Designing a minibinder against a lactoylglutathione lyase

The target is lactoylglutathione lyase from Methylacidiphilum: MVHRFLHVRYRVSNLEKALFYFVNFLGLKEVGRITSPRGSKLVFLQAPENGTLLELCEYPDSGKVVVPPDLTHLAFSVNDLEEARIKCSKMGWPFTDEIQKAENGQYFTFIDAPDGYEIELIQEEKKKE

The starting binder is a 93-residue miniprotein: GKEVIKEVRKEAKKKFRELLKEIKKKYKESGKDPEKKEELLEELDRQAFVIGRGFFKELEKNYPPELANKYISKATDIFLELWEEIKEEFKAL

Backbone model:
């Protein structure tokens, strides 16, 4: 029936603030931008190595977005979680959890995003050199 | 209103120009080492983000949520413009 997971939408309270986080902090790339027929502003982001798109969407008429804890999250890979911990701390956006090891052997943690969204960071097992 | 955004622009320009001055100083002290230049570009990006985040916090602290959001939207365009400006100026050295 379905084939590819094309995108996920995050509605946000402030598109510019969310872009500052996802682009200028996390390093996603903007790959498209549209205004819907109803006037909503949509921006499509992609992680540097390609993949499913994150669609940020602002509905000015619907007001503030508040995501309760543990409702949803996105996951991104990082090369080294300890290096990421130091960088995130220096940028004033520290991890919310200690680095933990999953049953599959991968290391992971969480970091806050605007509006109460949550981001999981996973250190995948690297192929050496 | 407009006076808030004028003040944000003035203070942001000051902070971004001070950042560039500090980064240029470190580069000169390194003897203009190309590897140090790449490290300093990363440092510039980190500190530029911190500057913008600091303004978001101040605006959220000083204004009701809807008004703070309006100011944040306008201020972010200012930050991105200033950030790109100082980054390109440093790259050209």
């Amino acid at each position: 029936m379905v084939h590819r997971f094309l995108h996920v939408r995050y509605r946000v309270s402030n598109l510019e603030k969310a872009l500052f986080y996802f682009v200028n902090f996390l390093g996603l790339k903007e790959v498209g931008r549209i205004t819907s027929p109803r006037g909503s502003k949509l921006v499509f982001l992609q992680a540097p190595e390609n993949g499913t798109l994150l669609e940020l969407c602002e509905y000015p008429d619907s007001g503030k977005v508040v995501v309760p804890p543990d409702l949803t999250h996105l996951a991104f890979s990082v090369n080294d979680l300890e290096e990421a911990r130091i960088k995130c701390s220096k940028m004033g956006w520290p991890f919310t959890d200690e680095i933990q090891k999953a049953e599959n052997g991968q290391y992971f943690t969480f970091i806050d995003a605007p509006d109460g969204y949550e981001i999981e960071l996973i250190q995948e097992e690297k192929k050496k050199e | 209103g407009k006076e808030v955004i004028k003040e944000v622009r003035k203070e942001a320009k000051k902070k971004f120009r001070e950042l560039l001055k500090e980064i240029k100083k470190k580069y000169k002290e390194s003897g203009k080492d190309p590897e140090k230049k790449e490290e300093l570009l990363e440092e510039l990006d980190r500190q530029a983000f911190v500057i913008g985040r600091g303004f978001f916090k101040e605006l959220e602290k000083n204004y009701p949520p809807e008004l703070a959001n309006k100011y944040i939207s306008k201020a972010t365009d200012i930050f991105l413009e200033l950030w790109e400006e100082i980054k390109e100026e440093f790259k050209a050295l």

The target's site combines a hydrophobic patch (Phe20, Tyr21, Phe25, Met91, Trp93) with polar neighbours, including Asn14, Glu16, Lys17, Asn24, Lys87 and Lys90. The binder meets it with its second and third helices. Every structure and outcome here comes from computational prediction rather than measurement. Each mutant is compared with the parent sequence, the best design so far, and all substitutions are in the binder.

What does Phe49→Val do in the second helix?

Result: It is predicted to be strongly deleterious. Phe49 lies against the target's Phe20, Asn24, Phe25, Met91 and Trp93, and with valine no reliable complex emerges. The short, branched side chain probably cannot span the patch as the ring does.

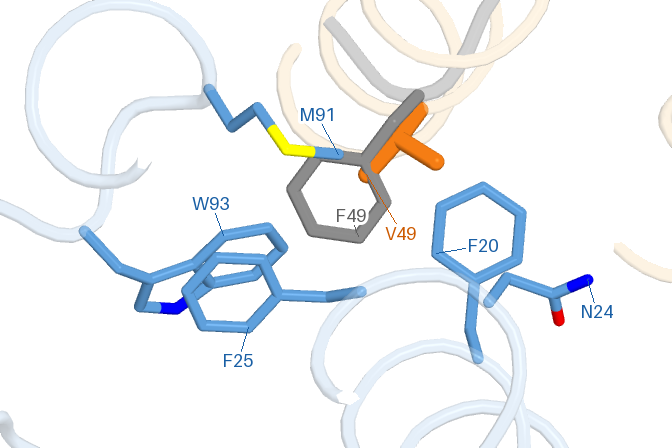
Phe49→Val, with the old side chain gray, the new one orange, and target residues including Phe20, Met91 and Trp93 blue. In every panel, a dashed line is a polar contact in that particular model; only those that persist from model to model count as bonds in the text.

What about Arg53→Tyr, one turn along?

Result: This mutant scores above the parent sequence and replaces it. Arginine hydrogen-bonds to the backbone of the target's Gly92 and rests against Trp93. Tyrosine gives up Gly92, keeps Trp93, and reaches Lys17 and Phe20. Covering aromatic surface and the lysine's aliphatic stem seems to be worth more than the hydrogen bond.

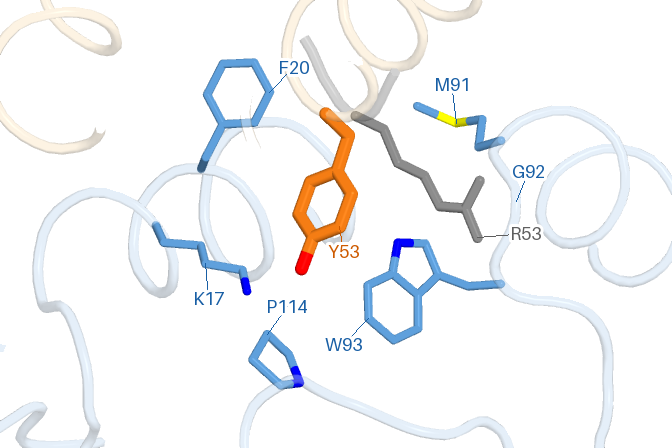
Arg53→Tyr near the target's Lys17, Phe20, Gly92 and Trp93.

How does Phe49→Val fare with Tyr53 in place?

Result: It scores far below the parent sequence. Again the binder has no dependable placement, so the neighbouring tyrosine apparently cannot stand in for Phe49 on the hydrophobic patch.

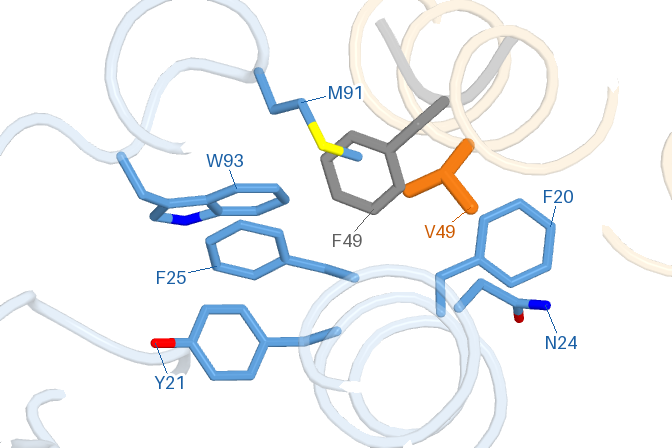
Phe49→Val beside the target's Phe20, Tyr21, Met91 and Trp93.

What happens with Arg46→Gly, earlier in the same helix?

Result: The change is predicted to be neutral and is not kept. Arginine contacts the target's Lys90 and Met91, but brings its positive charge close to the lysine's. Glycine only grazes Met91, so lost packing may offset relief from repulsion. Elsewhere, Phe49 trades the target's Asn24 for Tyr21, while Ile72 gains Asn14 and Phe79 gains Phe20.

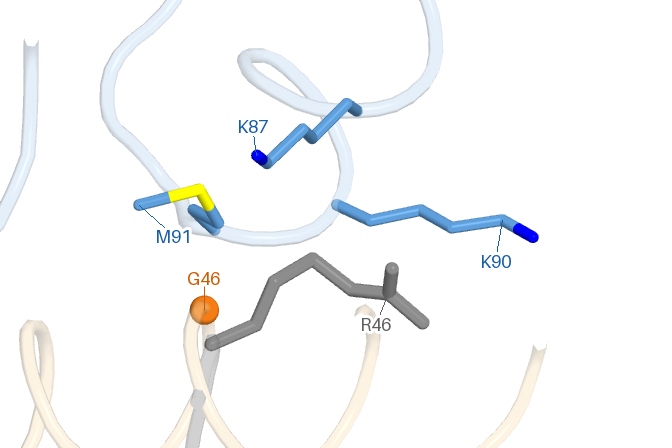
Arg46→Gly near the target's Lys87, Lys90 and Met91.

And Arg46→Tyr?

Result: Tyrosine is predicted to be beneficial, and it joins Tyr53 in the parent sequence. It keeps the contacts with the target's Lys90 and Met91 and adds Lys87, while the binder's Ile72 picks up Asn14. An uncharged ring with a polar tip plausibly suits lysines, lying along their stems without repelling their ends.

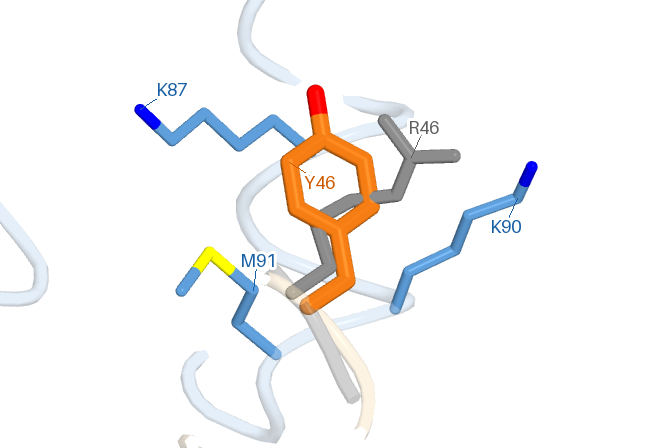
Arg46→Tyr near the target's Lys87, Lys90 and Met91.

What is the effect of Val50→Ala?

Result: The mutant falls far below the parent sequence. Both side chains touch the target's Met91, but alanine offers less surface and may let the helix shift. Consistent with that, Phe49 loses the target's Asn24 and Ile72 loses Asn14. A new salt bridge from the binder's Glu42 to Lys87 does not compensate.

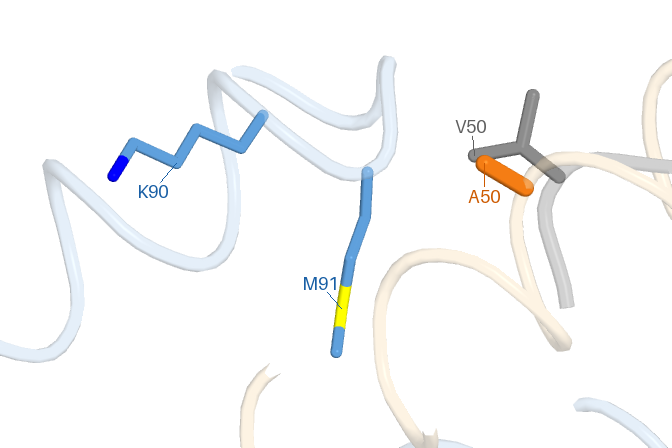
Val50→Ala beside the target's Lys90 and Met91.

How does Tyr46→Leu compare?

Result: Leucine is predicted to be deleterious. It still meets the target's Lys90 and Met91 but no longer reaches Lys87, and the binder's Ile72 slips off Asn14. Its shorter reach and lack of a polar tip may both matter.

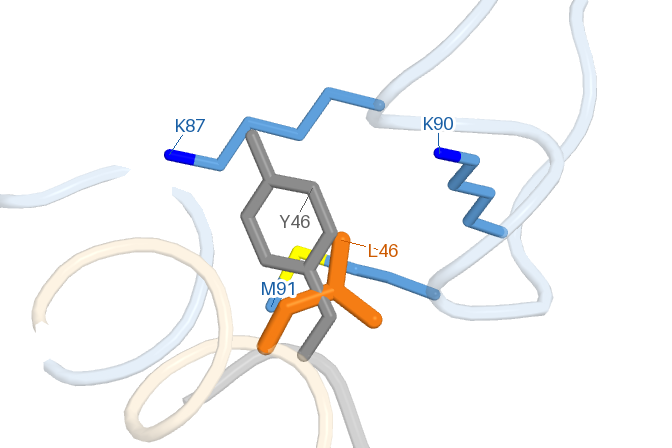
Tyr46→Leu near the target's Lys87, Lys90 and Met91.

What does Tyr53→Ile do?

Result: It scores well below the parent sequence. Isoleucine retains the target's Phe20 and Trp93 but loses Lys17. The binder's Phe49 also parts from Trp93, and Ile72 from Asn14. Hydrophobicity alone appears insufficient here, and the long, flat tyrosine probably fits better.

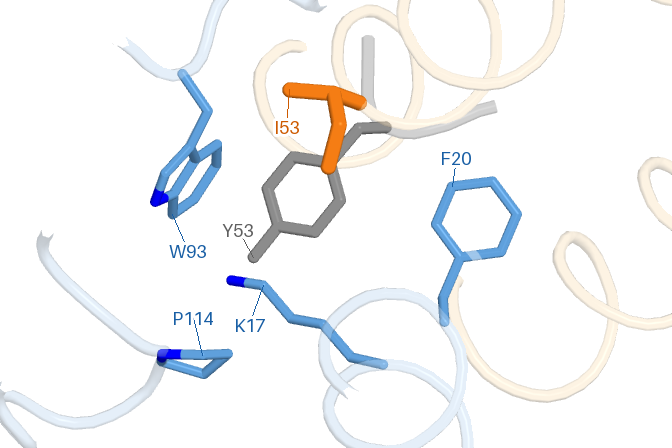
Tyr53→Ile near the target's Lys17, Phe20 and Trp93.

What about Asp45→Leu, at the edge of the interface?

Result: The predicted effect is strongly deleterious. Aspartate only brushes the target's Met91, and leucine makes no lasting contact. Tyr53 gains a hydrogen bond to the backbone of the target's Lys17, while Ile72 loses Asn14. These small shifts do not readily explain so large a drop.

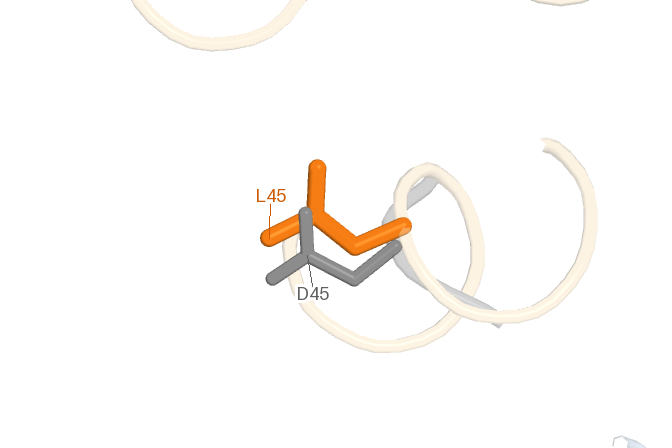
Asp45→Leu, with no target residue close enough to be drawn.

How does Tyr46→Phe turn out?

Result: It lands far below the parent sequence. Tyrosine's fit against the target's Lys87, Lys90 and Met91 gives way to an uncertain binding mode, although only a hydroxyl is removed. That group may matter beside the lysines, but no hydrogen bond is seen from it, and leucine also lacks it yet costs less. The severity remains unexplained.

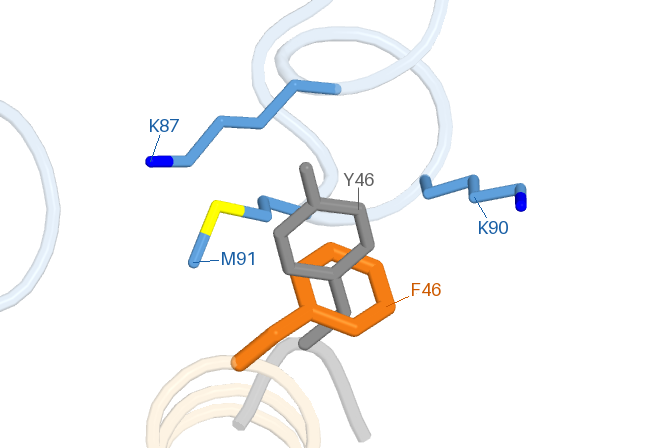
Tyr46→Phe near the target's Lys87, Lys90 and Met91.

What happens with Tyr53→Arg now that Tyr46 is present?

Result: The reversion is predicted to be strongly deleterious. Arginine recovers its hydrogen bond to the target's Gly92 backbone and keeps Trp93, but abandons Lys17 and Phe20. The binder's Ile72 loses Asn14 too. This supports the idea that ring packing outweighs that hydrogen bond.

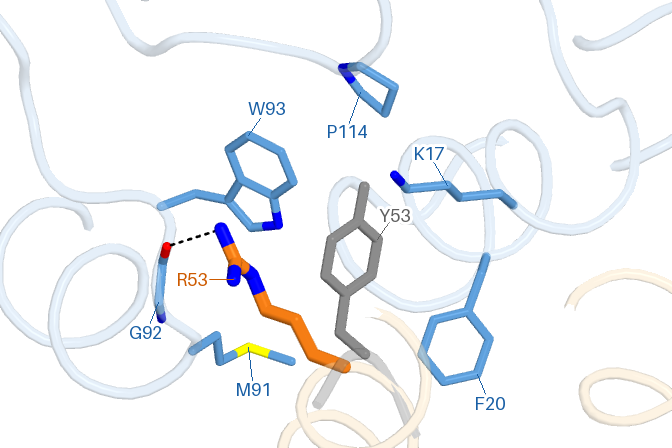
Tyr53→Arg near the target's Lys17, Phe20, Gly92 and Trp93.

What does Gly52→Gln do?

Result: This mutant scores far below the parent sequence. Glycine sits just within reach of the target's Phe20, and with glutamine the complex cannot be placed reliably. There may be no room for a long polar side chain so close to that ring.

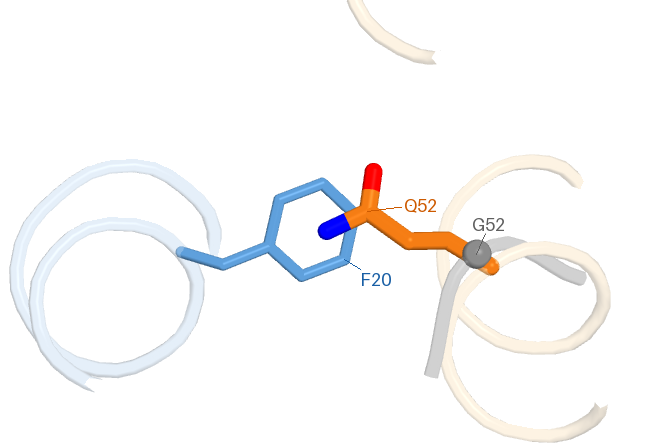
Gly52→Gln, laid onto the parent's pose, beside the target's Phe20.

What is the effect of Phe49→Tyr?

Result: The prediction is a steep decline. Phe49 is surrounded by the target's Phe20, Tyr21, Asn24, Phe25, Met91 and Trp93, and tyrosine yields no convincing arrangement. Its hydroxyl may be crowded or buried without a partner. Together with valine, this suggests a pocket selective for both size and nonpolar character.

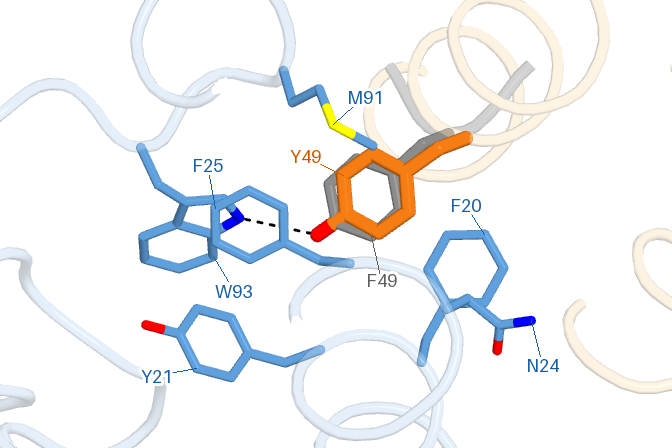
Phe49→Tyr among the target's Phe20, Tyr21, Phe25, Met91 and Trp93.

How does Tyr46→Trp + Ser73→Tyr fare, with a substitution in each contacting helix?

Result: The pair is predicted to be highly deleterious, leaving the docking uncertain. In the parent sequence, Tyr46 lies against the target's Lys87, Lys90 and Met91, and Ser73 hydrogen-bonds to Asn14 and Glu16. Either larger ring could crowd its surroundings, and the two effects cannot be separated.

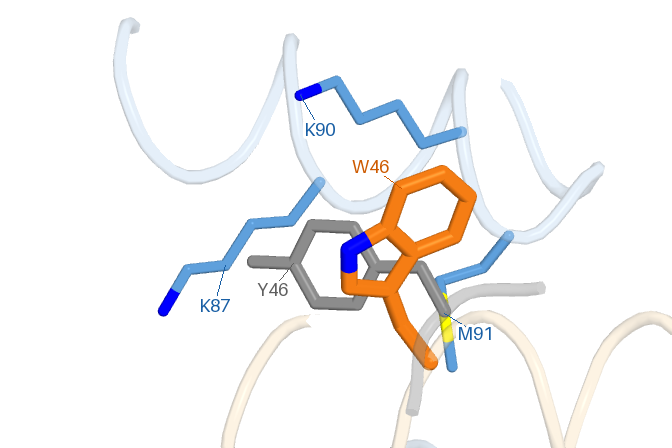
Tyr46→Trp near the target's Lys87, Lys90 and Met91.

And Val50→Ala + Ile72→Phe?

Result: Together they score far below the parent sequence, with no trustworthy model of the complex. Val50 normally touches the target's Met91, and Ile72 its Asn14 and Lys17. Alanine was already very costly alone, so this says little about phenylalanine beyond its failure to rescue the design.

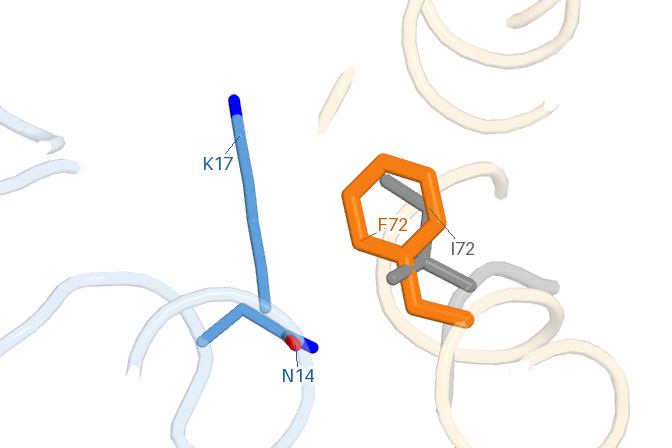
Ile72→Phe beside the target's Asn14 and Lys17.

What do Pro65→Asp + Ser73→Thr do in the third helix?

Result: The combination is predicted to be beneficial and is carried forward. Proline has no stable target contact, whereas aspartate just reaches the target's Lys64, possibly adding a weak charge attraction. Threonine keeps serine's hydrogen bond to the target's Asn14 but drops the one to Glu16. Neither substitution is tested alone, and these contacts do not clearly account for the gain.

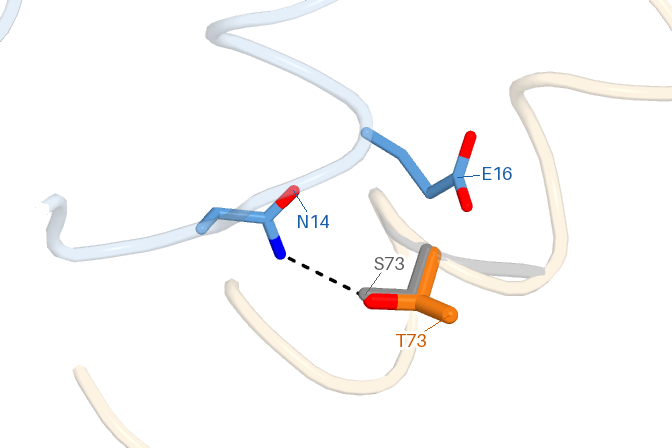
Ser73→Thr beside the target's Asn14 and Glu16.

The best design carries Arg46→Tyr + Arg53→Tyr + Pro65→Asp + Ser73→Thr. It scores far above the starting binder, with a confidently predicted interface.

Its sequence is: GKEVIKEVRKEAKKKFRELLKEIKKKYKESGKDPEKKEELLEELDYQAFVIGYGFFKELEKNYPDELANKYITKATDIFLELWEEIKEEFKAL

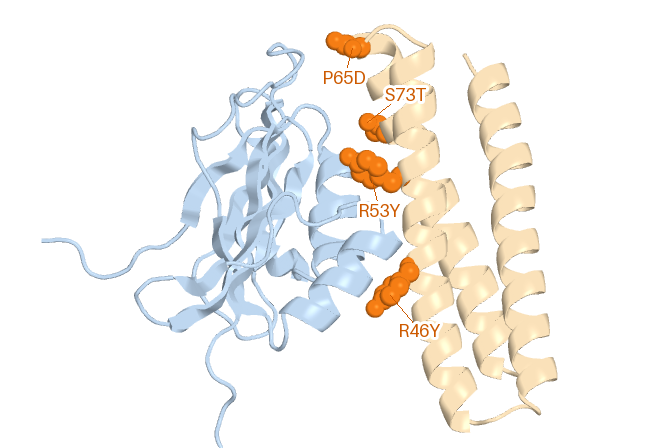
The final complex, with the target pale blue, the binder pale orange, and side chains that differ from the start as orange spheres.

For this target, the predictions favor a core built on the binder's second helix: phenylalanine at 49 in the hydrophobic patch, valine at 50 against Met91, and glycine at 52 beside Phe20. They favor tyrosines on either side, at 46 along the target's Lys87 and Lys90, and at 53 across Lys17, Phe20 and Trp93.

Positions never varied alone complete the modelled interface. The binder's Phe56, Leu80 and Trp83 cover the target's Phe20, Glu60 forms a salt bridge with Lys17, and Thr76 rests on Glu16. Asn69, Ile72 and a small hydroxyl-bearing residue at 73 engage the target's Asn14, with Thr73 favored in combination with Asp65.

The predictions argue against shrinking binder positions 49 or 50, adding a hydroxyl at 49, placing glutamine at 52, or replacing either tyrosine with arginine or a purely hydrophobic residue. They also favor keeping Asp45 over leucine, even though it hardly contacts the target.